# Fitting a minibinder to a bacterial ACT domain-containing protein

The surface to be covered spans a helix, the loop leading into it and the neighboring strands of a bacterial ACT domain-containing protein. The sequence used here may be just one domain of that protein.

Target sequence: MALFTMQVSLPDRPGSLGMLASAIGSAGADIRGLEVLKSEGGTGYDQITVAVPGTDPSDLVEILNSIGGVEVLSIEPVAN

The binder is a helical miniprotein of 84 residues, which the model cannot initially place on the target with confidence.

Starting design: MSREEKIKELLRKILEIVEKANEKPSEEMIEKVEKIIEKIENGEEISDSELDSVIDLLIENLDGLSHKATVKAIKIIIQIRKLQ

The predicted pose of the binder on its target:
């Protein structure tokens, strides 16, 4: 598995982050870190570190972007 | 504190968070967490496979929590994964 850090936006309401975490898990990725960045105008911004099967996170990114109100703003490999 | 005692403490914290939610947690999740706690209290070791299984079930039960409660639960899950 390979580590990536992504910044995501999602609705700032009950259930949104839990649904996002469930979607990450369903895509075969493990959540390895979480940092709350900010909340602005009903939108939450989080930095999430994930371990992804293989070396290509594009399937994960596509899945997450398909969720209403969710956007992957950036994704970067975790450098040593 | 032993690995199993840390796991037990972390699982109890998550259970407390989920049980206080506005939506009822699944009975399956509650039973699985309680079984693992019972095994630890009986002196049993918990395999990484058992931890993976309970973590998956815990994550499936987060969608009913407030954002703040979900952040707390996920941070505890991260701590459990560090014990694997």

Every structure and outcome below is a prediction, and experiments might tell a different story. Each mutant is made from the best design so far and compared with it, and substitutions always refer to the binder.

## 1. I59V+L65N

Q: What happens when I59V shortens a side chain in helix 3 and L65N makes the following loop more polar?

A: The mutant ranks worse, so the starting design stays. Neither has a reliable placement on the target, leaving no contacts to explain the difference.

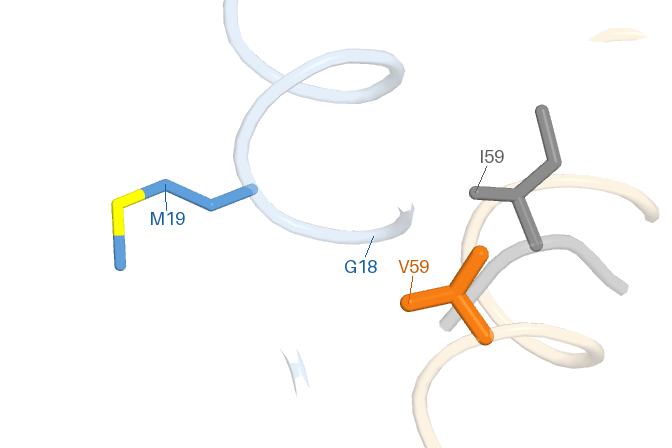
I59V near target Gly18 and Met19, with the old binder laid onto the new pose; close-ups show the old side chain in gray, the new in orange and target residues in blue. Here and below, any dashes link polar atoms that lie close in one sampled model; only those that persist from model to model count as bonds in the text.

## 2. H67R

Q: How does the design respond to H67R, in helix 4?

A: It ranks far better, and this becomes the best design so far. The previously unplaced binder now has a defined position, with its Arg67 forming salt bridges to target Asp12 and Asp46. Arginine is longer than histidine and more reliably charged, which probably lets it anchor the binder at this acidic patch.

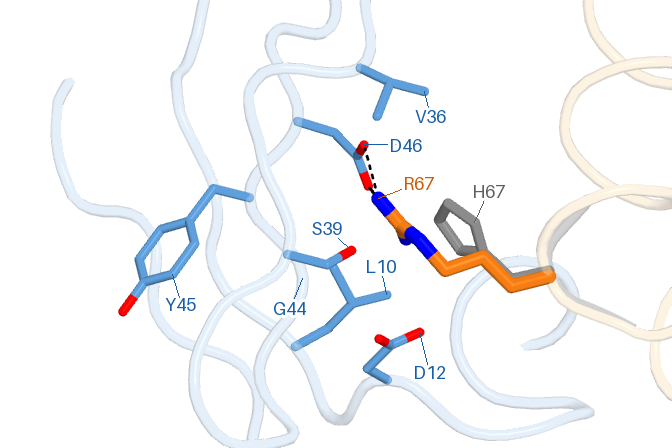
H67R among target Leu10, Asp12, Val36, Tyr45 and Asp46.

## 3. I59H+V71Y

Q: What comes of introducing rings with I59H in helix 3 and V71Y in helix 4?

A: The pair is predicted to be very harmful and is dropped. Binder Ile59 rests against target Ala21 and Ser22, and binder Val71 against target Leu34 and Val36, but the mutant cannot be docked confidently. Bulkier, more polar groups may fit these spots poorly, though either substitution could be responsible.

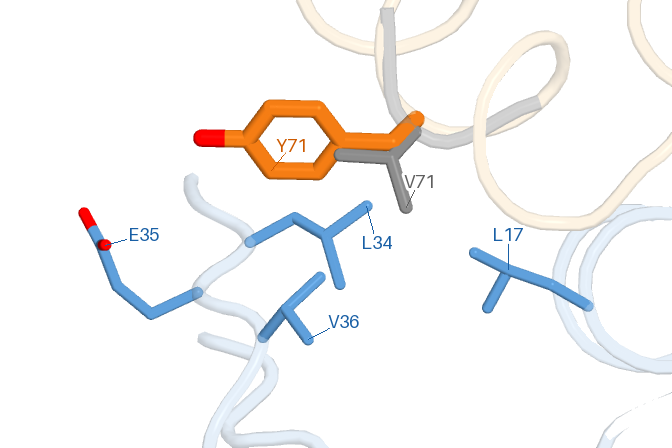
V71Y beside target Leu17, Leu34, Glu35 and Val36.

## 4. V71I+K75E

Q: In helix 4, V71I adds a carbon and K75E reverses a charge. Where does that leave the design?

A: It comes out ahead in the prediction, and both substitutions carry forward. Binder Ile71 keeps valine's contacts with target Leu34 and Val36 and also reaches Leu17. Binder Lys75 only grazes target Leu34, and its glutamate replacement has no lasting contact. Fuller hydrophobic packing is a plausible cause, but neither change is tested alone.

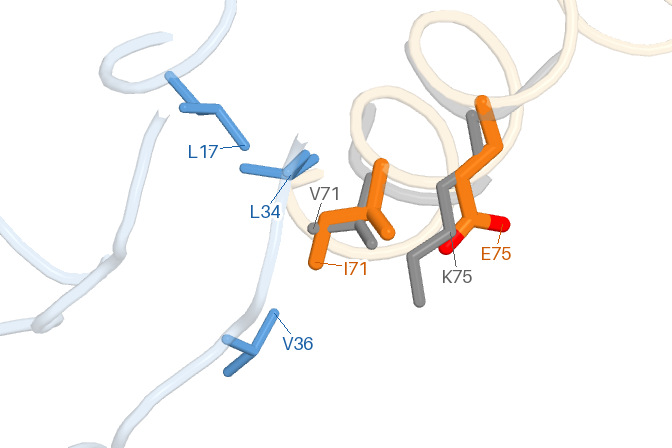
V71I+K75E with target Leu17, Leu34 and Val36.

## 5. D52S+D63T

Q: What is the effect of removing negative charges through D52S in helix 3 and D63T in the following loop?

A: The combination is predicted to stabilize the complex and joins the best design so far. Binder position 52 makes no steady contact either way. Binder Asp63 brushes target Gly15, Gly18 and Met19, whereas threonine settles against Gly18 and Met19. Its methyl group may suit this uncharged surface, although the gain belongs to the pair.

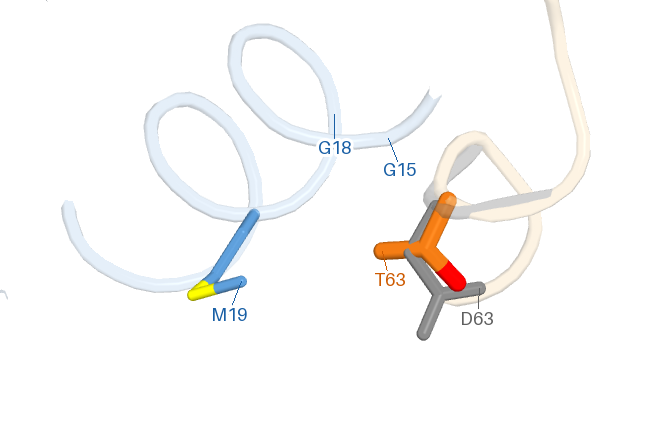
D63T next to target Gly15, Gly18 and Met19.

## 6. I74V

Q: Does trimming a carbon from helix 4 with I74V matter?

A: Yes, the mutant is less likely to bind, by the model, and is set aside. Binder Ile74 touches target Leu17 and Leu34, while valine reaches only Leu34. Binder Thr63 also loses its packing against target Gly18. The longer side chain seems necessary to span the target's helix and strand.

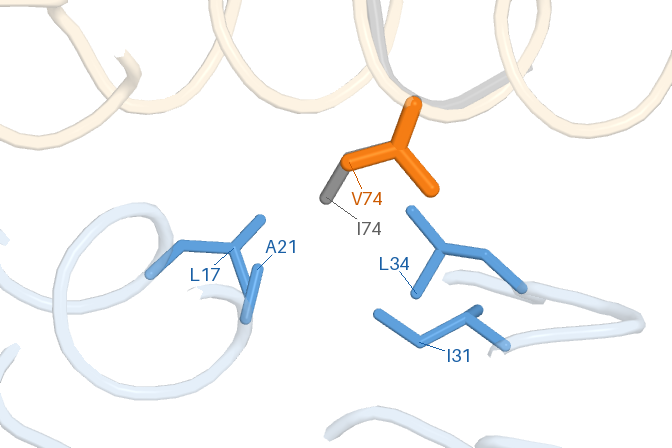
I74V facing target Leu17, Ala21, Ile31 and Leu34.

## 7. G64K+I74V

Q: What if I74V is accompanied by G64K in the loop?

A: This mutant also ranks worse. Binder position 64 has no stable contact as glycine or lysine, and binder Val74 again misses target Leu17. Binder Leu62 gains packing against target Gly18 as binder Ile59 loses it against target Ala21. The lysine apparently offers no rescue.

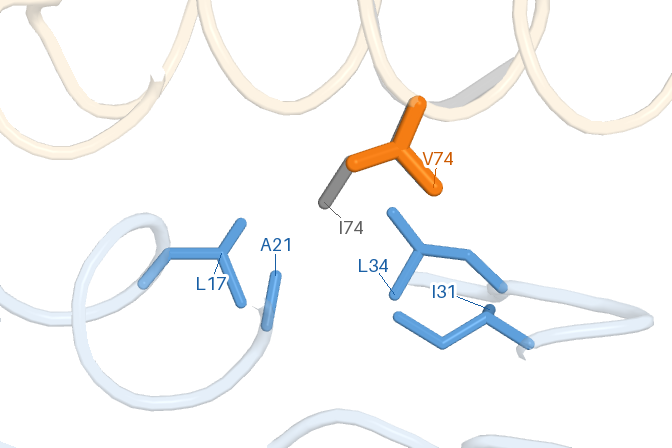
I74V amid target Leu17, Ala21, Ile31 and Leu34.

## 8. I59A

Q: How does I59A, which leaves only a methyl group at this helix 3 position, fare?

A: It falls far behind in the prediction. Binder Ile59 lies against target Ala21 and Ser22, but alanine merely skims them and Gly18. A new contact between binder Ile74 and target Ala21 does not compensate. Because these target residues are small, the binder probably has to supply the bulk.

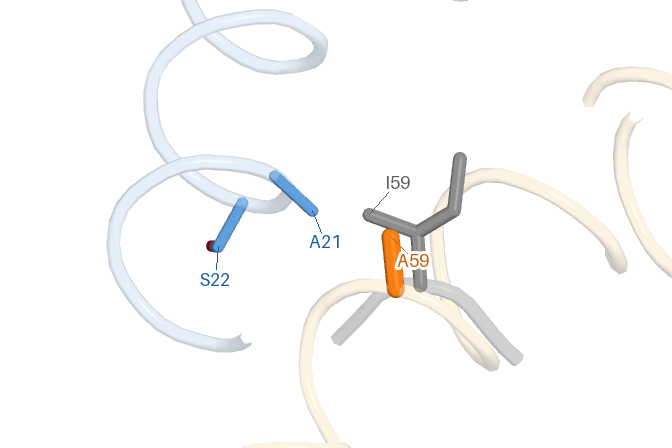
I59A opposite target Ala21 and Ser22.

## 9. E60F+K68V

Q: E60F in helix 3 and K68V in helix 4 trade charges for hydrophobic groups. What follows?

A: Together they are predicted to be harmful. Binder Phe60 packs against target Ser22 and Ser26, where glutamate hardly reaches Ser22. Binder position 68 has no steady target contact before or after, so the contacts do not explain the decline.

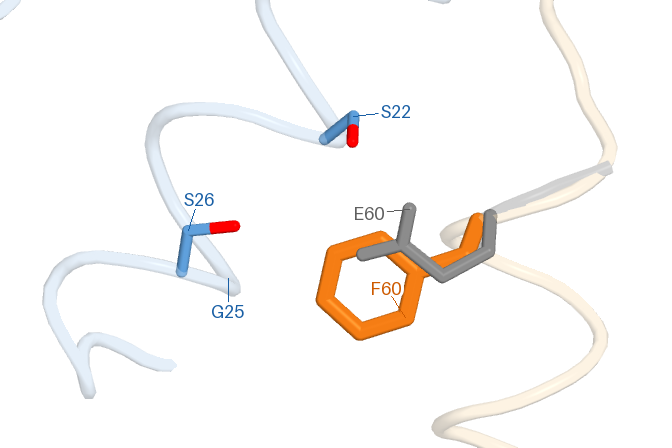
E60F alongside target Ser22, Gly25 and Ser26.

## 10. E60F

Q: What does E60F do by itself?

A: It is predicted to be harmless, ranking about the same, and is not adopted. The ring again lies on target Ser22 and Ser26, while binder Ile59 loses target Ala21, so new contact need not mean improvement. The comparison implicates K68V in mutant 9, perhaps because valine suits a helix less well than lysine.

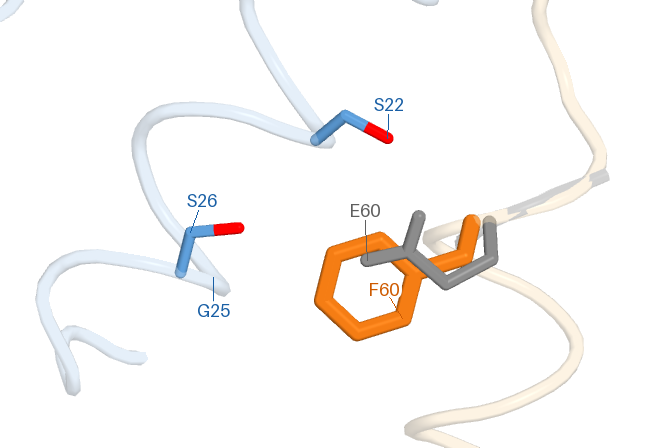
E60F with target Ser22, Gly25 and Ser26.

## 11. I78V

Q: Farther along helix 4, what results from the shortening I78V?

A: The prediction is about level, and isoleucine stays. Binder Ile78 covers target Ile31, Arg32 and Gly33, and valine retains Ile31 and Arg32. The contact with target Gly33 appears to contribute little.

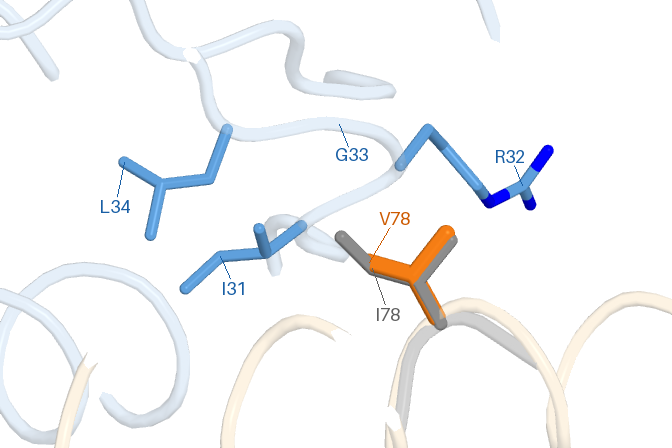
I78V against target Ile31, Arg32, Gly33 and Leu34.

## 12. K68V+I74V

Q: How do K68V and I74V behave together in helix 4?

A: They are predicted to destabilize the complex greatly. Binder position 68 still makes no steady contact, and binder Val74, Ile59 and Thr63 lose packing with target Leu17, Ala21 and Gly18, respectively. It is not enough that binder Leu62 meets target Gly18 and binder Arg81 gains a hydrogen bond to the backbone of target Ile31. The drop exceeds that of I74V alone, again suggesting a cost for K68V.

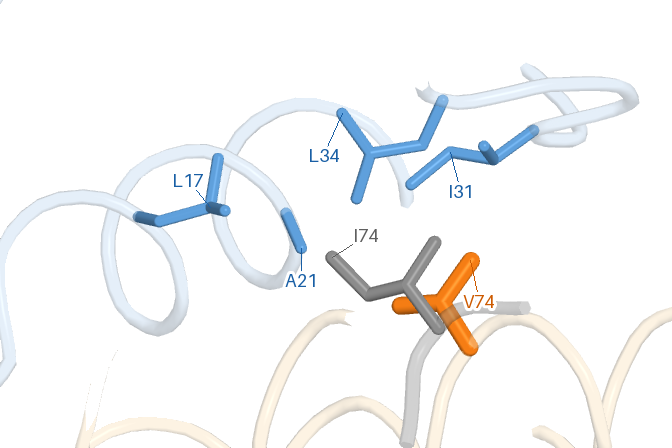
I74V near target Leu17, Ala21, Ile31 and Leu34.

## 13. R81N

Q: What does R81N change near the end of helix 4?

A: The mutant comes out behind in the prediction. Binder Arg81 leans on target Asp30 and forms a salt bridge with it, whereas asparagine only brushes target Asp30 and Ile31. Losing both reach and positive charge likely accounts for the result.

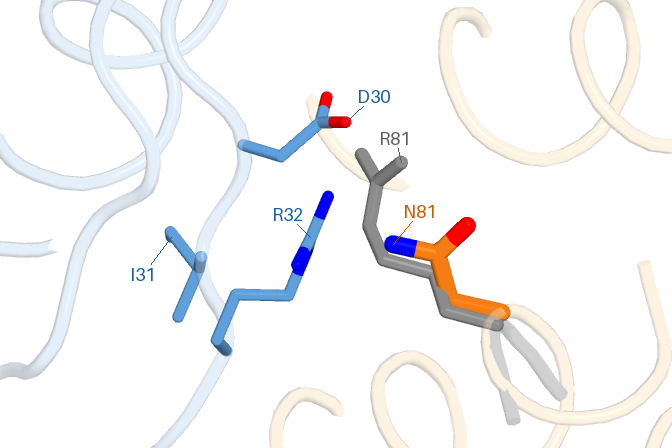
R81N beside target Asp30, Ile31 and Arg32.

## 14. D56N+I59A

Q: What happens when I59A is paired with the neutralizing D56N, also in helix 3?

A: The design ranks far worse. Binder position 56 has no persistent contact in either form. Binder Ala59 just grazes target Gly18 and Ser22, in place of isoleucine's packing on Ala21 and Ser22. Given mutant 8, the alanine is probably enough to explain this.

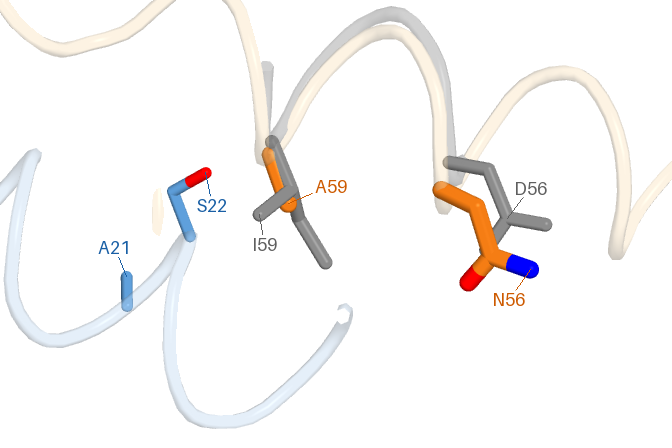
D56N+I59A with target Ala21 and Ser22.

## 15. L62H

Q: How does the model judge L62H, in the loop after helix 3?

A: It finds the mutant far less likely to bind. Binder Leu62 touches target Gly18 and Ala21 only lightly, yet with histidine no dependable complex emerges. Such faint contacts hardly explain the loss; leucine may instead support the binder's own shape.

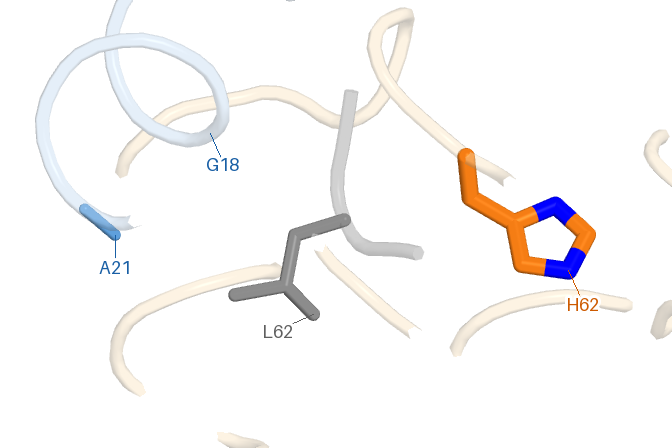
L62H near target Gly18 and Ala21, with the mutant laid onto the earlier design's pose.

## 16. T70N+I71M

Q: What comes of replacing neighboring beta-branched residues in helix 4 through T70N+I71M?

A: The change is predicted to be very harmful. Binder Thr70 and Ile71 both sit against target Leu17, and the isoleucine also meets target Leu34 and Val36. The mutant's placement is uncertain. Polar asparagine or flexible methionine could spoil the fit, but their effects cannot be separated.

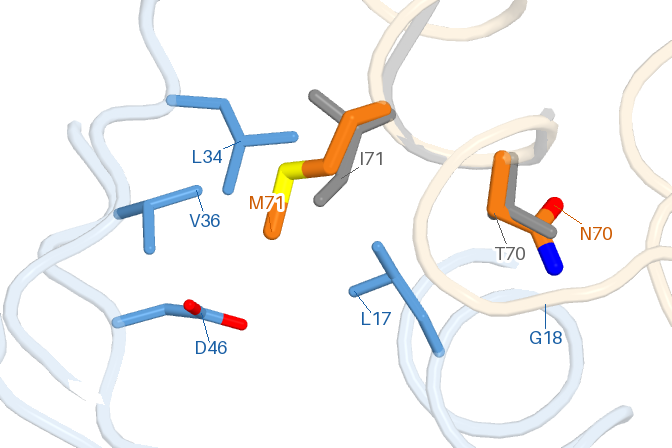
T70N+I71M among target Leu17, Gly18, Leu34, Val36 and Asp46.

## 17. L65A

Q: What is the outcome of shrinking a loop side chain with L65A?

A: It ranks worse. The backbone hydrogen bond between binder position 65 and target Gly15 survives, but binder Thr63 no longer packs against target Gly18. Leucine may help shape the loop, even though its bond to the target uses only backbone atoms.

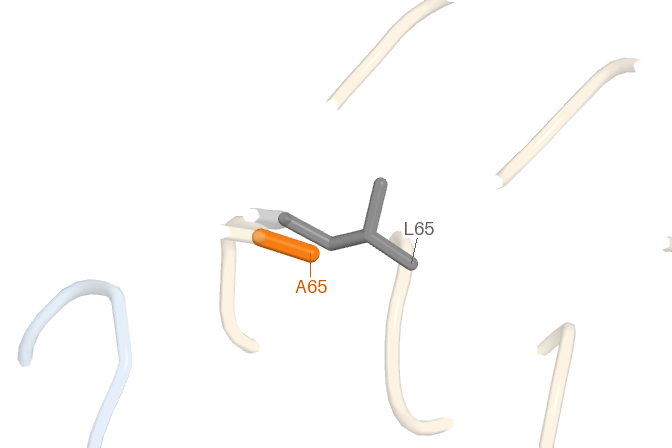
L65A, with no target residue close enough to be drawn.

## 18. E60H+L65S

Q: How does the design fare with E60H in helix 3 and L65S in the loop?

A: It lands far behind in the prediction. Beforehand, binder Glu60 skims target Ser22 and binder Leu65 bonds to the backbone of target Gly15; afterward, the model cannot settle on an arrangement. Losing leucine may again disturb the loop, though histidine could contribute.

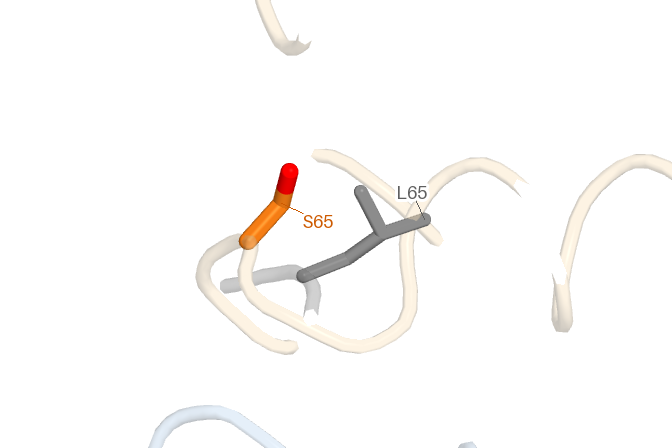
L65S, with no target residue near enough to appear.

## 19. I59L+I74D

Q: I59L shifts a side-chain branch in helix 3, and I74D adds a charge to helix 4. What results?

A: The pair is predicted to destabilize the complex severely and is discarded. The original isoleucines cover target Ala21, Ser22, Leu17 and Leu34, while the mutant has no trustworthy placement. Burying aspartate against leucines is the likelier problem, but neither substitution is isolated.

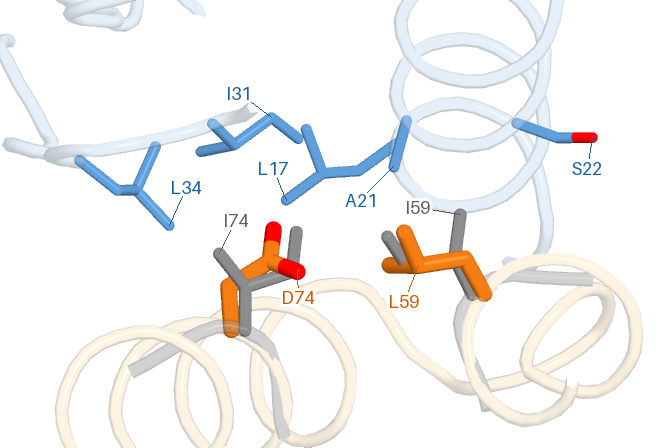
I59L+I74D near target Leu17, Ala21, Ser22, Ile31 and Leu34, with the mutant laid onto the earlier design's pose.

## What this target wants

The best design overall is mutant 5, carrying D52S+D63T+H67R+V71I+K75E. It ranks far better than the start, and its interface is predicted with confidence.

Final design: MSREEKIKELLRKILEIVEKANEKPSEEMIEKVEKIIEKIENGEEISDSELSSVIDLLIENLTGLSRKATIKAIEIIIQIRKLQ

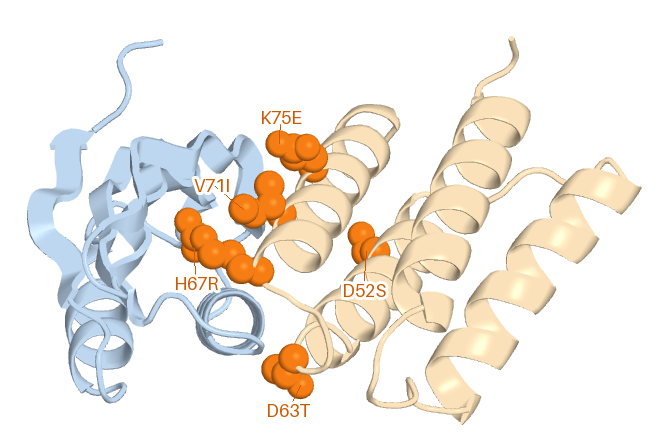
The whole final complex, with the target in pale blue, the binder in pale orange and side chains that differ from the start as orange spheres.

The predictions favor a largely hydrophobic face on helix 4 with a positive charge at each end. Binder Arg67, the source of the largest gain, pairs with target Asp12 and Asp46, and binder Arg81 pairs with target Asp30. Between them, binder Thr70, Ile71 and Ile74 cover the patch formed by target Leu17, Leu34 and Val36. Binder position 78, over target Ile31 and Arg32, accepts isoleucine or valine.

Along the target's helix, the model favors bulky, nonpolar Ile59 on the binder against target Ala21 and Ser22, and uncharged binder Thr63 against target Gly18 and Met19. It also prefers leucines at binder loop positions 62 and 65, the latter sharing a backbone hydrogen bond with target Gly15.

The predictions argue against shortening binder residues 59, 65 or 74, replacing Arg81 with a short neutral residue, or placing histidine at 62 or valine at 68. Rings or charges within the hydrophobic contacts at 59, 71 and 74 also look unfavorable, although that evidence comes only from paired substitutions.